User: What surface does the binder cover on this target, an ImmA/IrrE family metallo-endopeptidase from Rhodococcus?

Target: MNLYMAAAAAGLIVVEGDLPEHEPSRYYHSHRCIVLRSGMPRADVRTALGHELGHADHGHLCSYDDEQTAKQERQADEYAARLLITNETYAAAEKEHGSHVGAIAHQLEVLPRLVHVWRDLYQRKGPASLVPGRCNSLCNAVPNRRTS

Starting minibinder: MSALEKLRELRARNAALFPDDPETAEAAYERLRRIVVAFGGDRSAKERIEGEVRAIPGLNERQREHLLTLADILRLMIRQNPEAAAALAEEEQ

Co-folded model of the target and the binder:
């Protein structure tokens, strides 16, 4: 999967910027833009970009509600896991490395967090729910500002 | 996508921020375009761009925040592809 092509197909611009060390990426809904922190390793870039594509697909807006924010973050991570990890690639990695999350994540070129998210999805919803998500058109609703 | 195309897209997408005030919208976006053309290629100019955008008259807080974010996005696009600055400059009034 070429994530930059997926972003472009969704009408999103992806740029690299000087984000704080604790902030690997940022999504601006009203500006249809994903900002990635410069200089991240490939697994970090893939994880961050997949996560922000999840925010874009859901049309998430900035929230001051901690529960809403946590839900949005879970949804974005679940989207990224479905996008970046398939039944086939996971099964191949598990066959080679057993249940070692770090080794599986390294082979899949994602952060270990997404492997945990993927496994949780598999247990709750079964293999069929793990087919890669379709990149949906974003809603053309009233424009909103979003800040990171 | 070029910086000019992105500017046009985001102006259209956010038209509701300037309800029934196309003259103020036109002036604000033209001012923003000129600011980014003047300073967007300079790696140290982020704060200068922010100051210039905040000085655009006649804006409410939501309009200002939108333009600040837009200017930063355009700046980053130009830093990644300097030829995008030339295209943006060709939109002279």
């Amino acid at each position: 999967m070429n994530l930059y092509m997926a972003a472009a197909a969704a009408g999103l611009i992806v740029v690299e910027g000087d984000l704080p060390e604790h902030e690997p990426s940022r999504y601006y809904h009203s500006h249809r833009c994903i900002v990635l922190r410069s200089g991240m390793p490939r697994a970090d870039v893939r994880t961050a970009l997949g996560h922000e594509l999840g925010h874009a697909d859901h049309g998430h807006l900035c929230s001051y509600d901690d529960e809403q924010t946590a839900k949005q973050e879970r949804q974005a991570d679940e989207y990224a896991a479905r996008l970046l990890i398939t039944n086939e690639t996971y099964a191949a990695a598990e066959k080679e490395h057993g249940s070692h999350v770090g080794a599986i994540a390294h082979q899949l070129e994602v952060l270990p967090r997404l492997v945990h998210v993927w496994r949780d999805l598999y247990q709750r919803k079964g293999p069929a729910s793990l087919v890669p998500g379709r990149c949906n058109s974003l809603c053309n609703a009233v424009p909103n500002r979003r800040t990171s | 996508m070029s910086a000019l195309e992105k500017l046009r897209e985001l102006r259209a997408r956010n038209a509701a921020l300037f309800p029934d005030d196309p003259e103020t919208a036109e002036a604000a976006y033209e001012r923003l375009r000129r600011i980014v053309v003047a300073f967007g290629g300079d790696r140290s100019a982020k704060e200068r761009i922010e100051g210039e955008v905040r000085a655009i008259p006649g804006l409410n807080e939501r309009q200002r925040e939108h333009l600040l974010t837009l200017a930063d996005i355009l700046r980053l696009m130009i830093r990644q592809n300097p030829e995008a600055a030339a295209a943006l400059a060709e939109e002279e009034q």

Reply: The binder's first and fourth helices cover target strands bearing Ile13, Val15 and Cys33, along with the target's helical His31 and neighboring Arg32. All structures and outcomes here are computed, not measured. Each round is compared with the template, the best design so far.

User: The binder's Leu76 rests on target Val15 and Gly17, and its Met77 on target Ile13. Would you expect L76M/M77I to loosen its hold?

Reply: No, the predicted hold is about the same, so the template stays. Met76 also reaches target Val35, while Ile77 only grazes target Ile13 and Val15. These hydrophobic exchanges may offset each other.

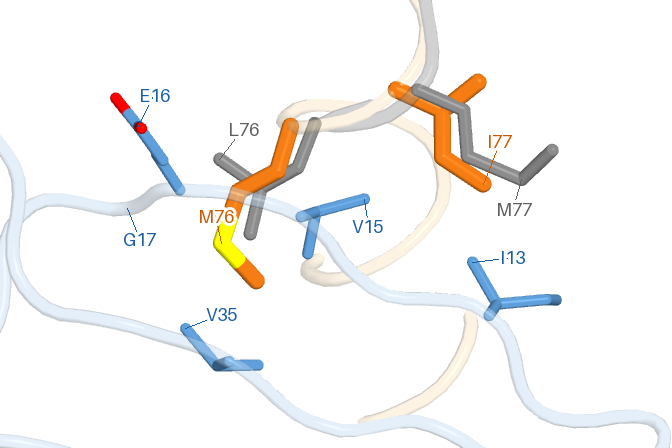
L76M/M77I near target Ile13, Val15 and Val35, with old side chains gray, new ones orange and target residues blue. Throughout, dashed lines are the polar contacts of just the one model drawn; a bond that most other predictions lack is treated as absent in the text.

User: Binder Arg62 lies near target Arg145, and binder Ile73 packs against target His31 and Cys33. Is R62L/I73K likely to reinforce the interaction?

Reply: No, it is likely to undermine it severely. No reliable pose emerges. Burying lysine's charge in a hydrophobic contact is a plausible cause, though neither substitution is tested alone.

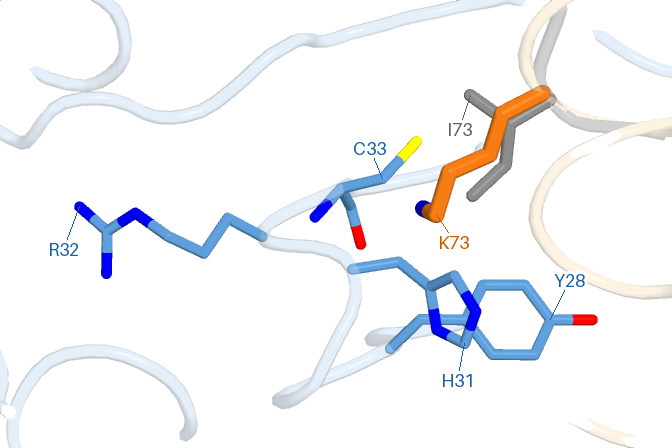
I73K laid onto the earlier pose, near target Tyr28, His31 and Cys33.

User: Back at binder Leu76, against target Val15 and Gly17, how should L76I rank?

Reply: About level with the template in predicted binding, so it is not kept. The binder shifts, and Ile76 meets target Gly17, Asp18 and Leu19, making a backbone hydrogen bond with Asp18. This position seems to accept several hydrophobic shapes.

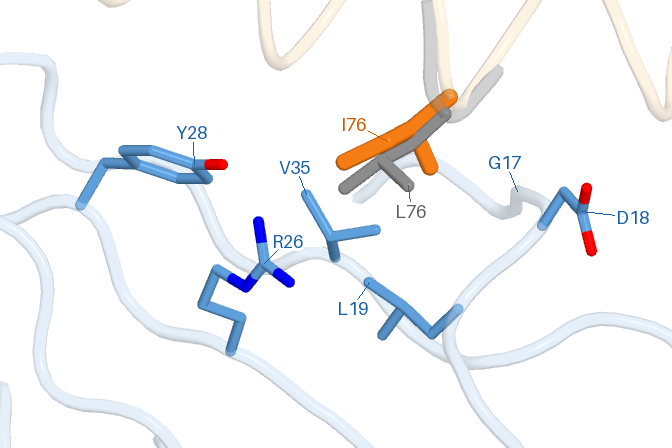
L76I near target Gly17, Asp18 and Leu19, with the old binder laid onto the new pose.

User: Binder Arg13 leans on target Arg32 despite their like charges. If R13E were made, would binding suffer?

Reply: No, it is predicted to hold steady, and Arg13 stays. Glu13 forms a salt bridge with target Arg32, but binder Lys6 now sits near that same positive charge, perhaps offsetting the benefit.

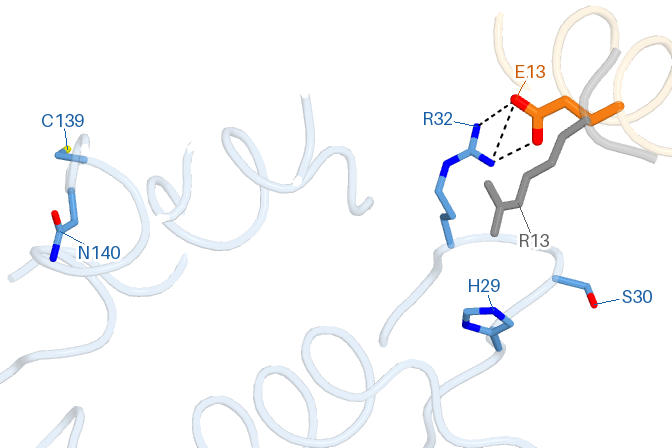
R13E near target Ser30 and Arg32.

User: Starting from that same arginine contact, is binding diminished with R13K?

Reply: Yes, the model has it diminished. Lys13 keeps the repulsion from target Arg32 but loses the packing, probably because it lacks arginine's flat end group.

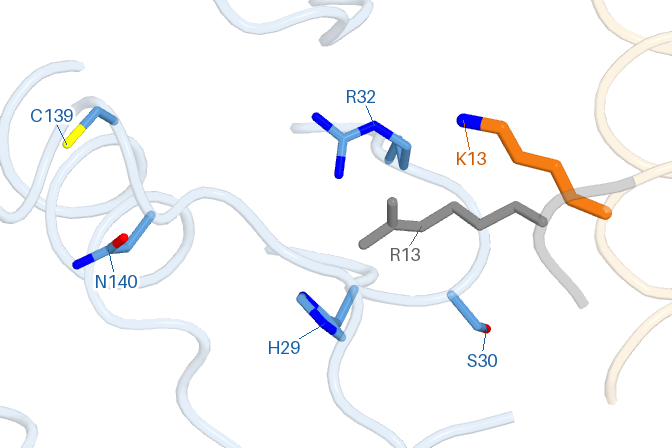
R13K near target Ser30 and Arg32.

User: Binder Lys6 touches target Ile13 and hydrogen-bonds to the backbone of target His31 and Arg32; binder Leu10 packs against that histidine. Is K6N/L10E expected to increase affinity?

Reply: No, a large decrease is expected, with no dependable pose. Asparagine may be too short for those bonds, and glutamate puts charge into a hydrophobic contact. Either could be responsible.

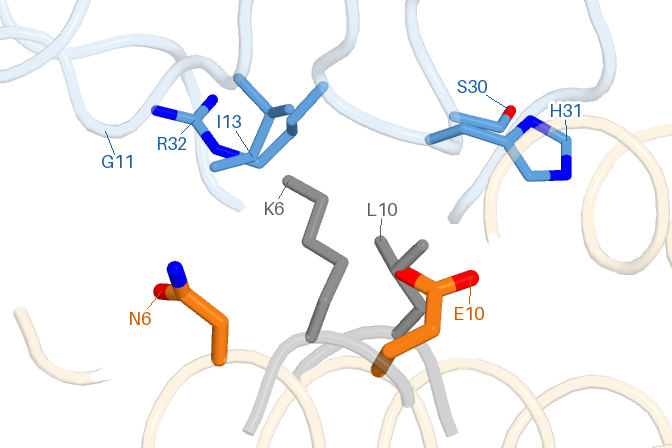
K6N/L10E laid onto the earlier pose, near target Ile13, His31 and Arg32.

User: Binder Glu9 forms a salt bridge with target Arg32. Would you expect E9A to loosen the hold?

Reply: No, the predicted hold tightens greatly, and E9A becomes the template. Ala9 makes no lasting contact, and the binder shifts, bringing its Leu10 against target Ile13. The contacts don't explain the gain directly; glutamate may have favored a poorer placement.

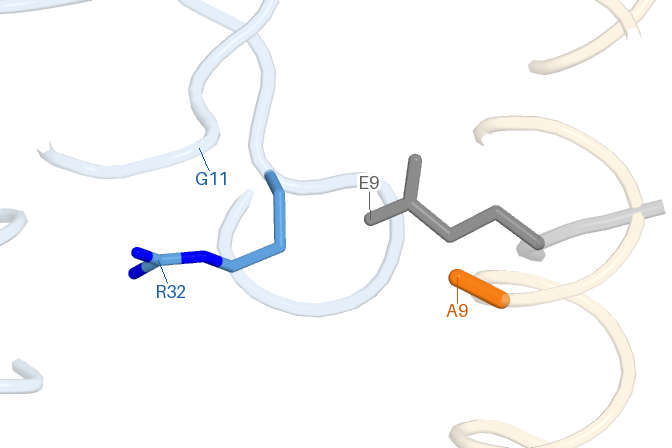
E9A near target Gly11 and Arg32.

User: Binder Leu10 now rests on target Ile13, and binder Leu70 on target His31. Is L10Q/L70V likely to reinforce the interaction?

Reply: No, it is likely to weaken it sharply. Neither new residue keeps a steady contact, and as the pose moves, binder Ile73 leaves target His31. Lost hydrophobic packing probably explains this, though the blame cannot be divided.

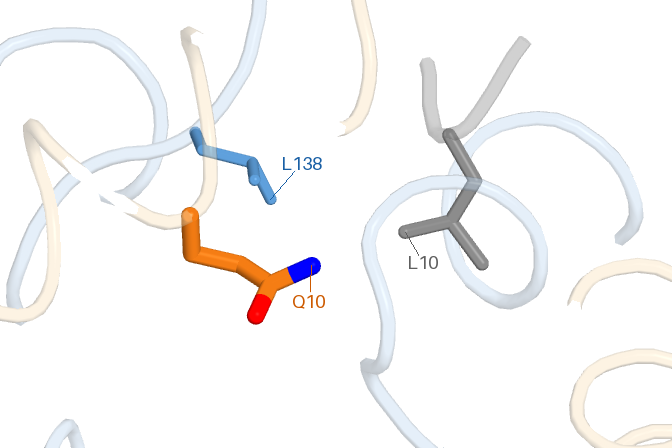
L10Q with target Leu138, the old binder laid onto the new pose.

User: Binder Met77 lies on target Val15, while binder Gln80 just brushes target Glu16. How should M77F/Q80A rank?

Reply: Above the template in predicted binding, so both substitutions join E9A. Phe77 still covers target Val15, Ala80 settles against target Gly17, and binder Leu17 gains contact with target Ser30 and His31. A broad ring and a small neighbor may fit this strand better, but neither earns the credit alone.

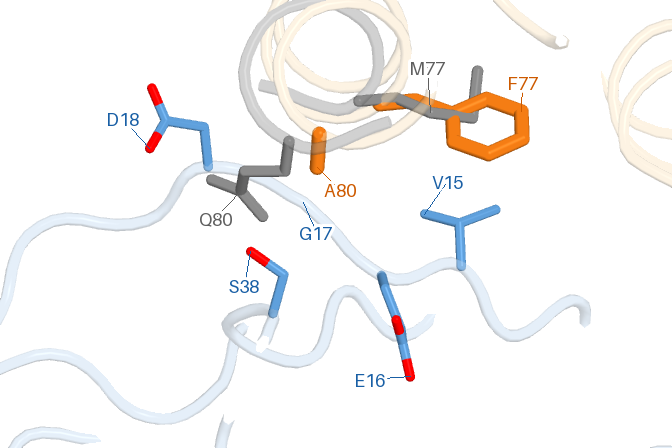
M77F/Q80A near target Val15, Glu16 and Gly17, with the old binder laid onto the new pose.

User: Binder His66 skims target Ser30 and His31, and binder Leu70 packs against that histidine. Would binding suffer with H66N/L70T?

Reply: No, it should hold steady by the prediction, leaving the template unchanged. Thr70 and the backbone of Asn66 both hydrogen-bond to target His31, possibly compensating for lost packing.

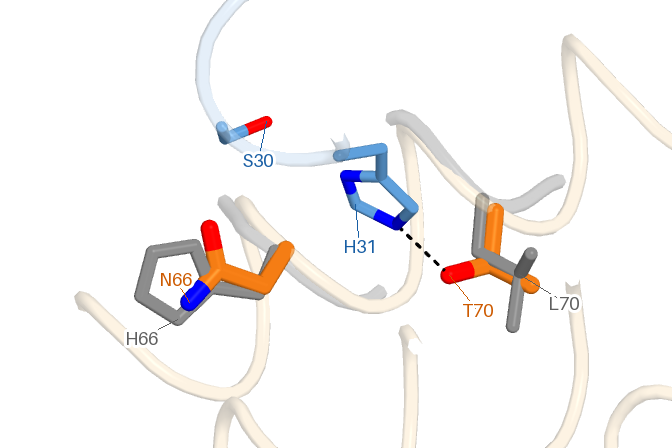
H66N/L70T near target Ser30 and His31.

User: Binder Lys6 now bonds to target Val14's backbone and touches target Val15. Binder Arg13 bonds to the backbone of target Gly11, His31 and Arg32, and packs against target Ile13 and His31. Is binding diminished with K6Y/R13M?

Reply: Yes, greatly diminished in the model. Tyr6 keeps its bond and packs more widely, while Met13 retains the packing but cannot make arginine's hydrogen bonds. That loss is the likelier cause, although tyrosine may contribute.

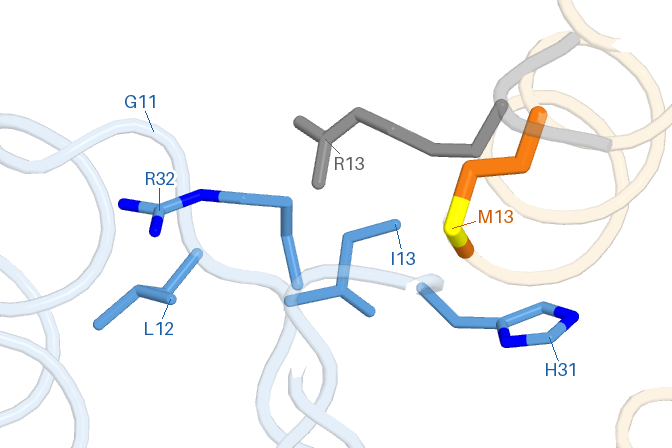
R13M near target Gly11, Ile13, His31 and Arg32.

User: Binder His66 only skims target Ser30 and His31, and binder Glu91, in a loop, has no steady contact. Is H66S/E91L expected to increase affinity?

Reply: No, little change is expected, and the template stands. Ser66 grazes target His31 and Leu91 finds no partner, suggesting that neither side chain matters much.

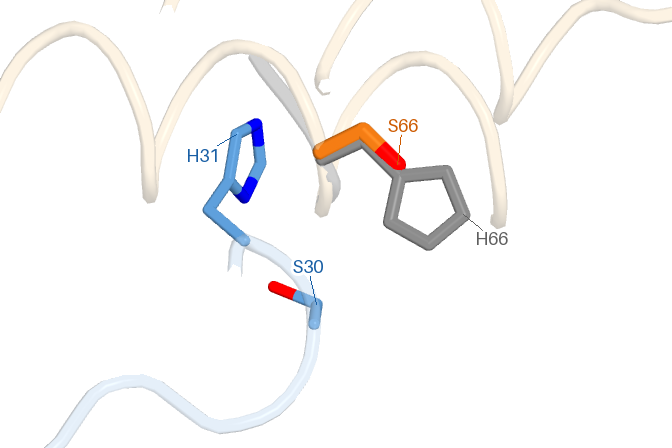
H66S near target Ser30 and His31.

User: Binder Ala9 now touches target Ile13, and binder Asn14 hydrogen-bonds to target His31. Would you expect A9L/N14L to loosen the hold?

Reply: No, the computed hold is essentially unchanged, so neither is kept. Leu9 also rests on target Ile13, while Leu14 hardly reaches target His31. Position 9 apparently has room for more than alanine, and the asparagine's bond seems dispensable.

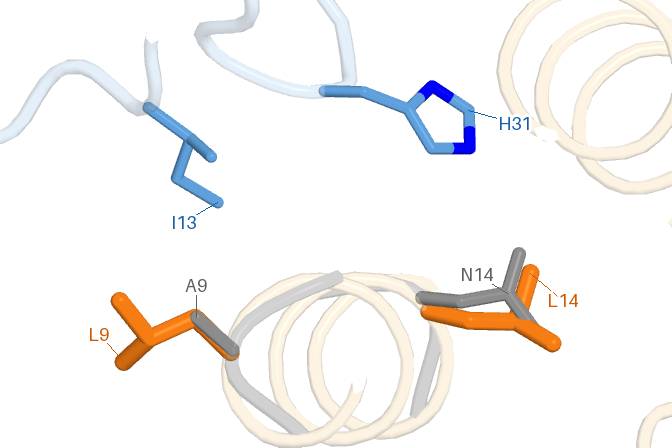
A9L/N14L near target Ile13 and His31.

User: Given that bond from binder Asn14 to target His31, is N14Q likely to reinforce the interaction?

Reply: No, it is likely left as is, and Asn14 stays. The longer Gln14 keeps the bond and adds packing, but binder Arg13 slips off target Ile13, perhaps an even trade.

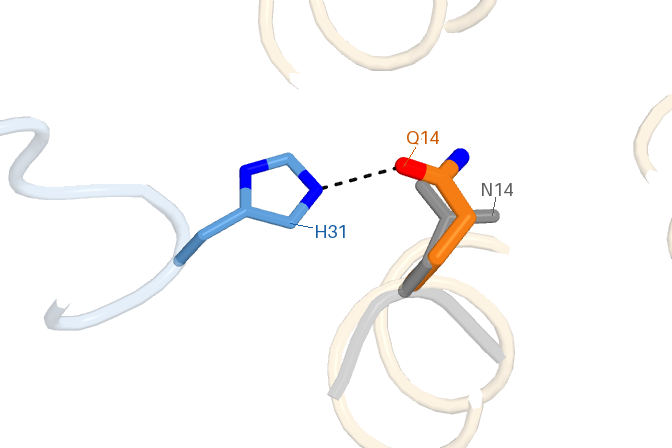
N14Q beside target His31.

User: Binder Phe77 covers target Val15, and binder Ala80 meets target Gly17. How should F77H/A80N rank?

Reply: Below the template in predicted binding. His77 keeps its contact and bonds to target Glu16's backbone, but Asn80 leaves target Gly17 and only brushes target Asp18. This patch probably prefers nonpolar partners, though the two effects cannot be separated.

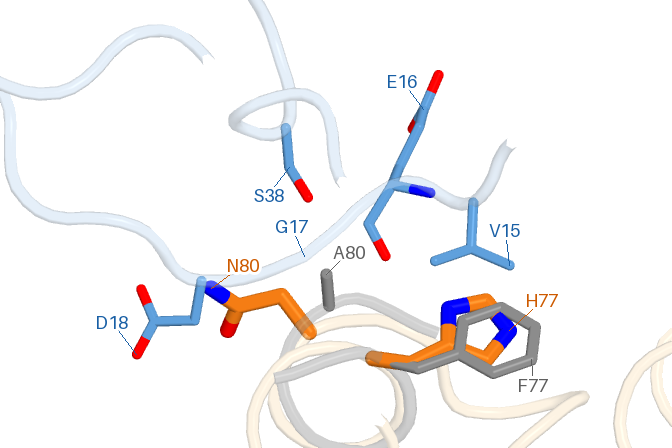
F77H/A80N near target Val15, Glu16, Gly17 and Asp18.

User: Binder Arg43, in a loop, forms a salt bridge with target Asp18, and binder Ala80 sits on target Gly17. Would binding suffer with R43F/A80V?

Reply: No, it is predicted to hold steady, so the template remains. Phe43 makes no stable contact, while Val80 spreads across target Glu16, Gly17, Asp18 and Ser38. The extra packing may make up for the bridge, or both may matter little.

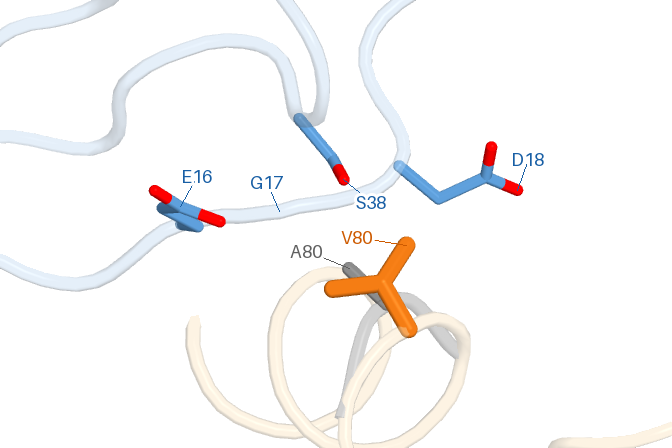
A80V near target Glu16, Gly17, Asp18 and Ser38.

User: Which design comes out best, and what does this target want?

Reply: The best is E9A/M77F/Q80A, predicted to bind far better than the start, with a confidently modelled interface.

Its sequence: MSALEKLRALRARNAALFPDDPETAEAAYERLRRIVVAFGGDRSAKERIEGEVRAIPGLNERQREHLLTLADILRLFIRANPEAAAALAEEEQ

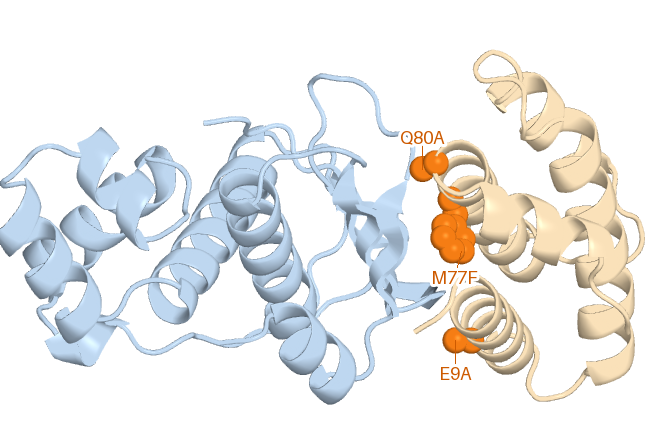
The whole final complex, with the target pale blue, the binder pale orange and side chains that differ from the start as orange spheres.

The predictions favor a hydrophobic center: binder Leu10 against target Ile13 and Cys33, Ile73 against target Tyr28, His31 and Cys33, and Leu76 or a similar residue near target Leu19 and Val35. They also favor binder Phe77 over target Val15, paired with a small nonpolar residue at 80, and alanine or leucine at 9.

Around that center, binder Lys6 and Arg13 hydrogen-bond to the target's backbone and appear worth keeping. Binder Asp72 and Arg79 form salt bridges with target Arg26 and Asp18, respectively, though neither is tested. Binder positions 14 and 66 look tolerant.

The predictions disfavor glutamate at binder position 9, despite its salt bridge, and lysine at 13 in the starting pose. On evidence from paired substitutions only, they also argue against polar or charged residues at 10 and 73, and against making 77 and 80 polar together.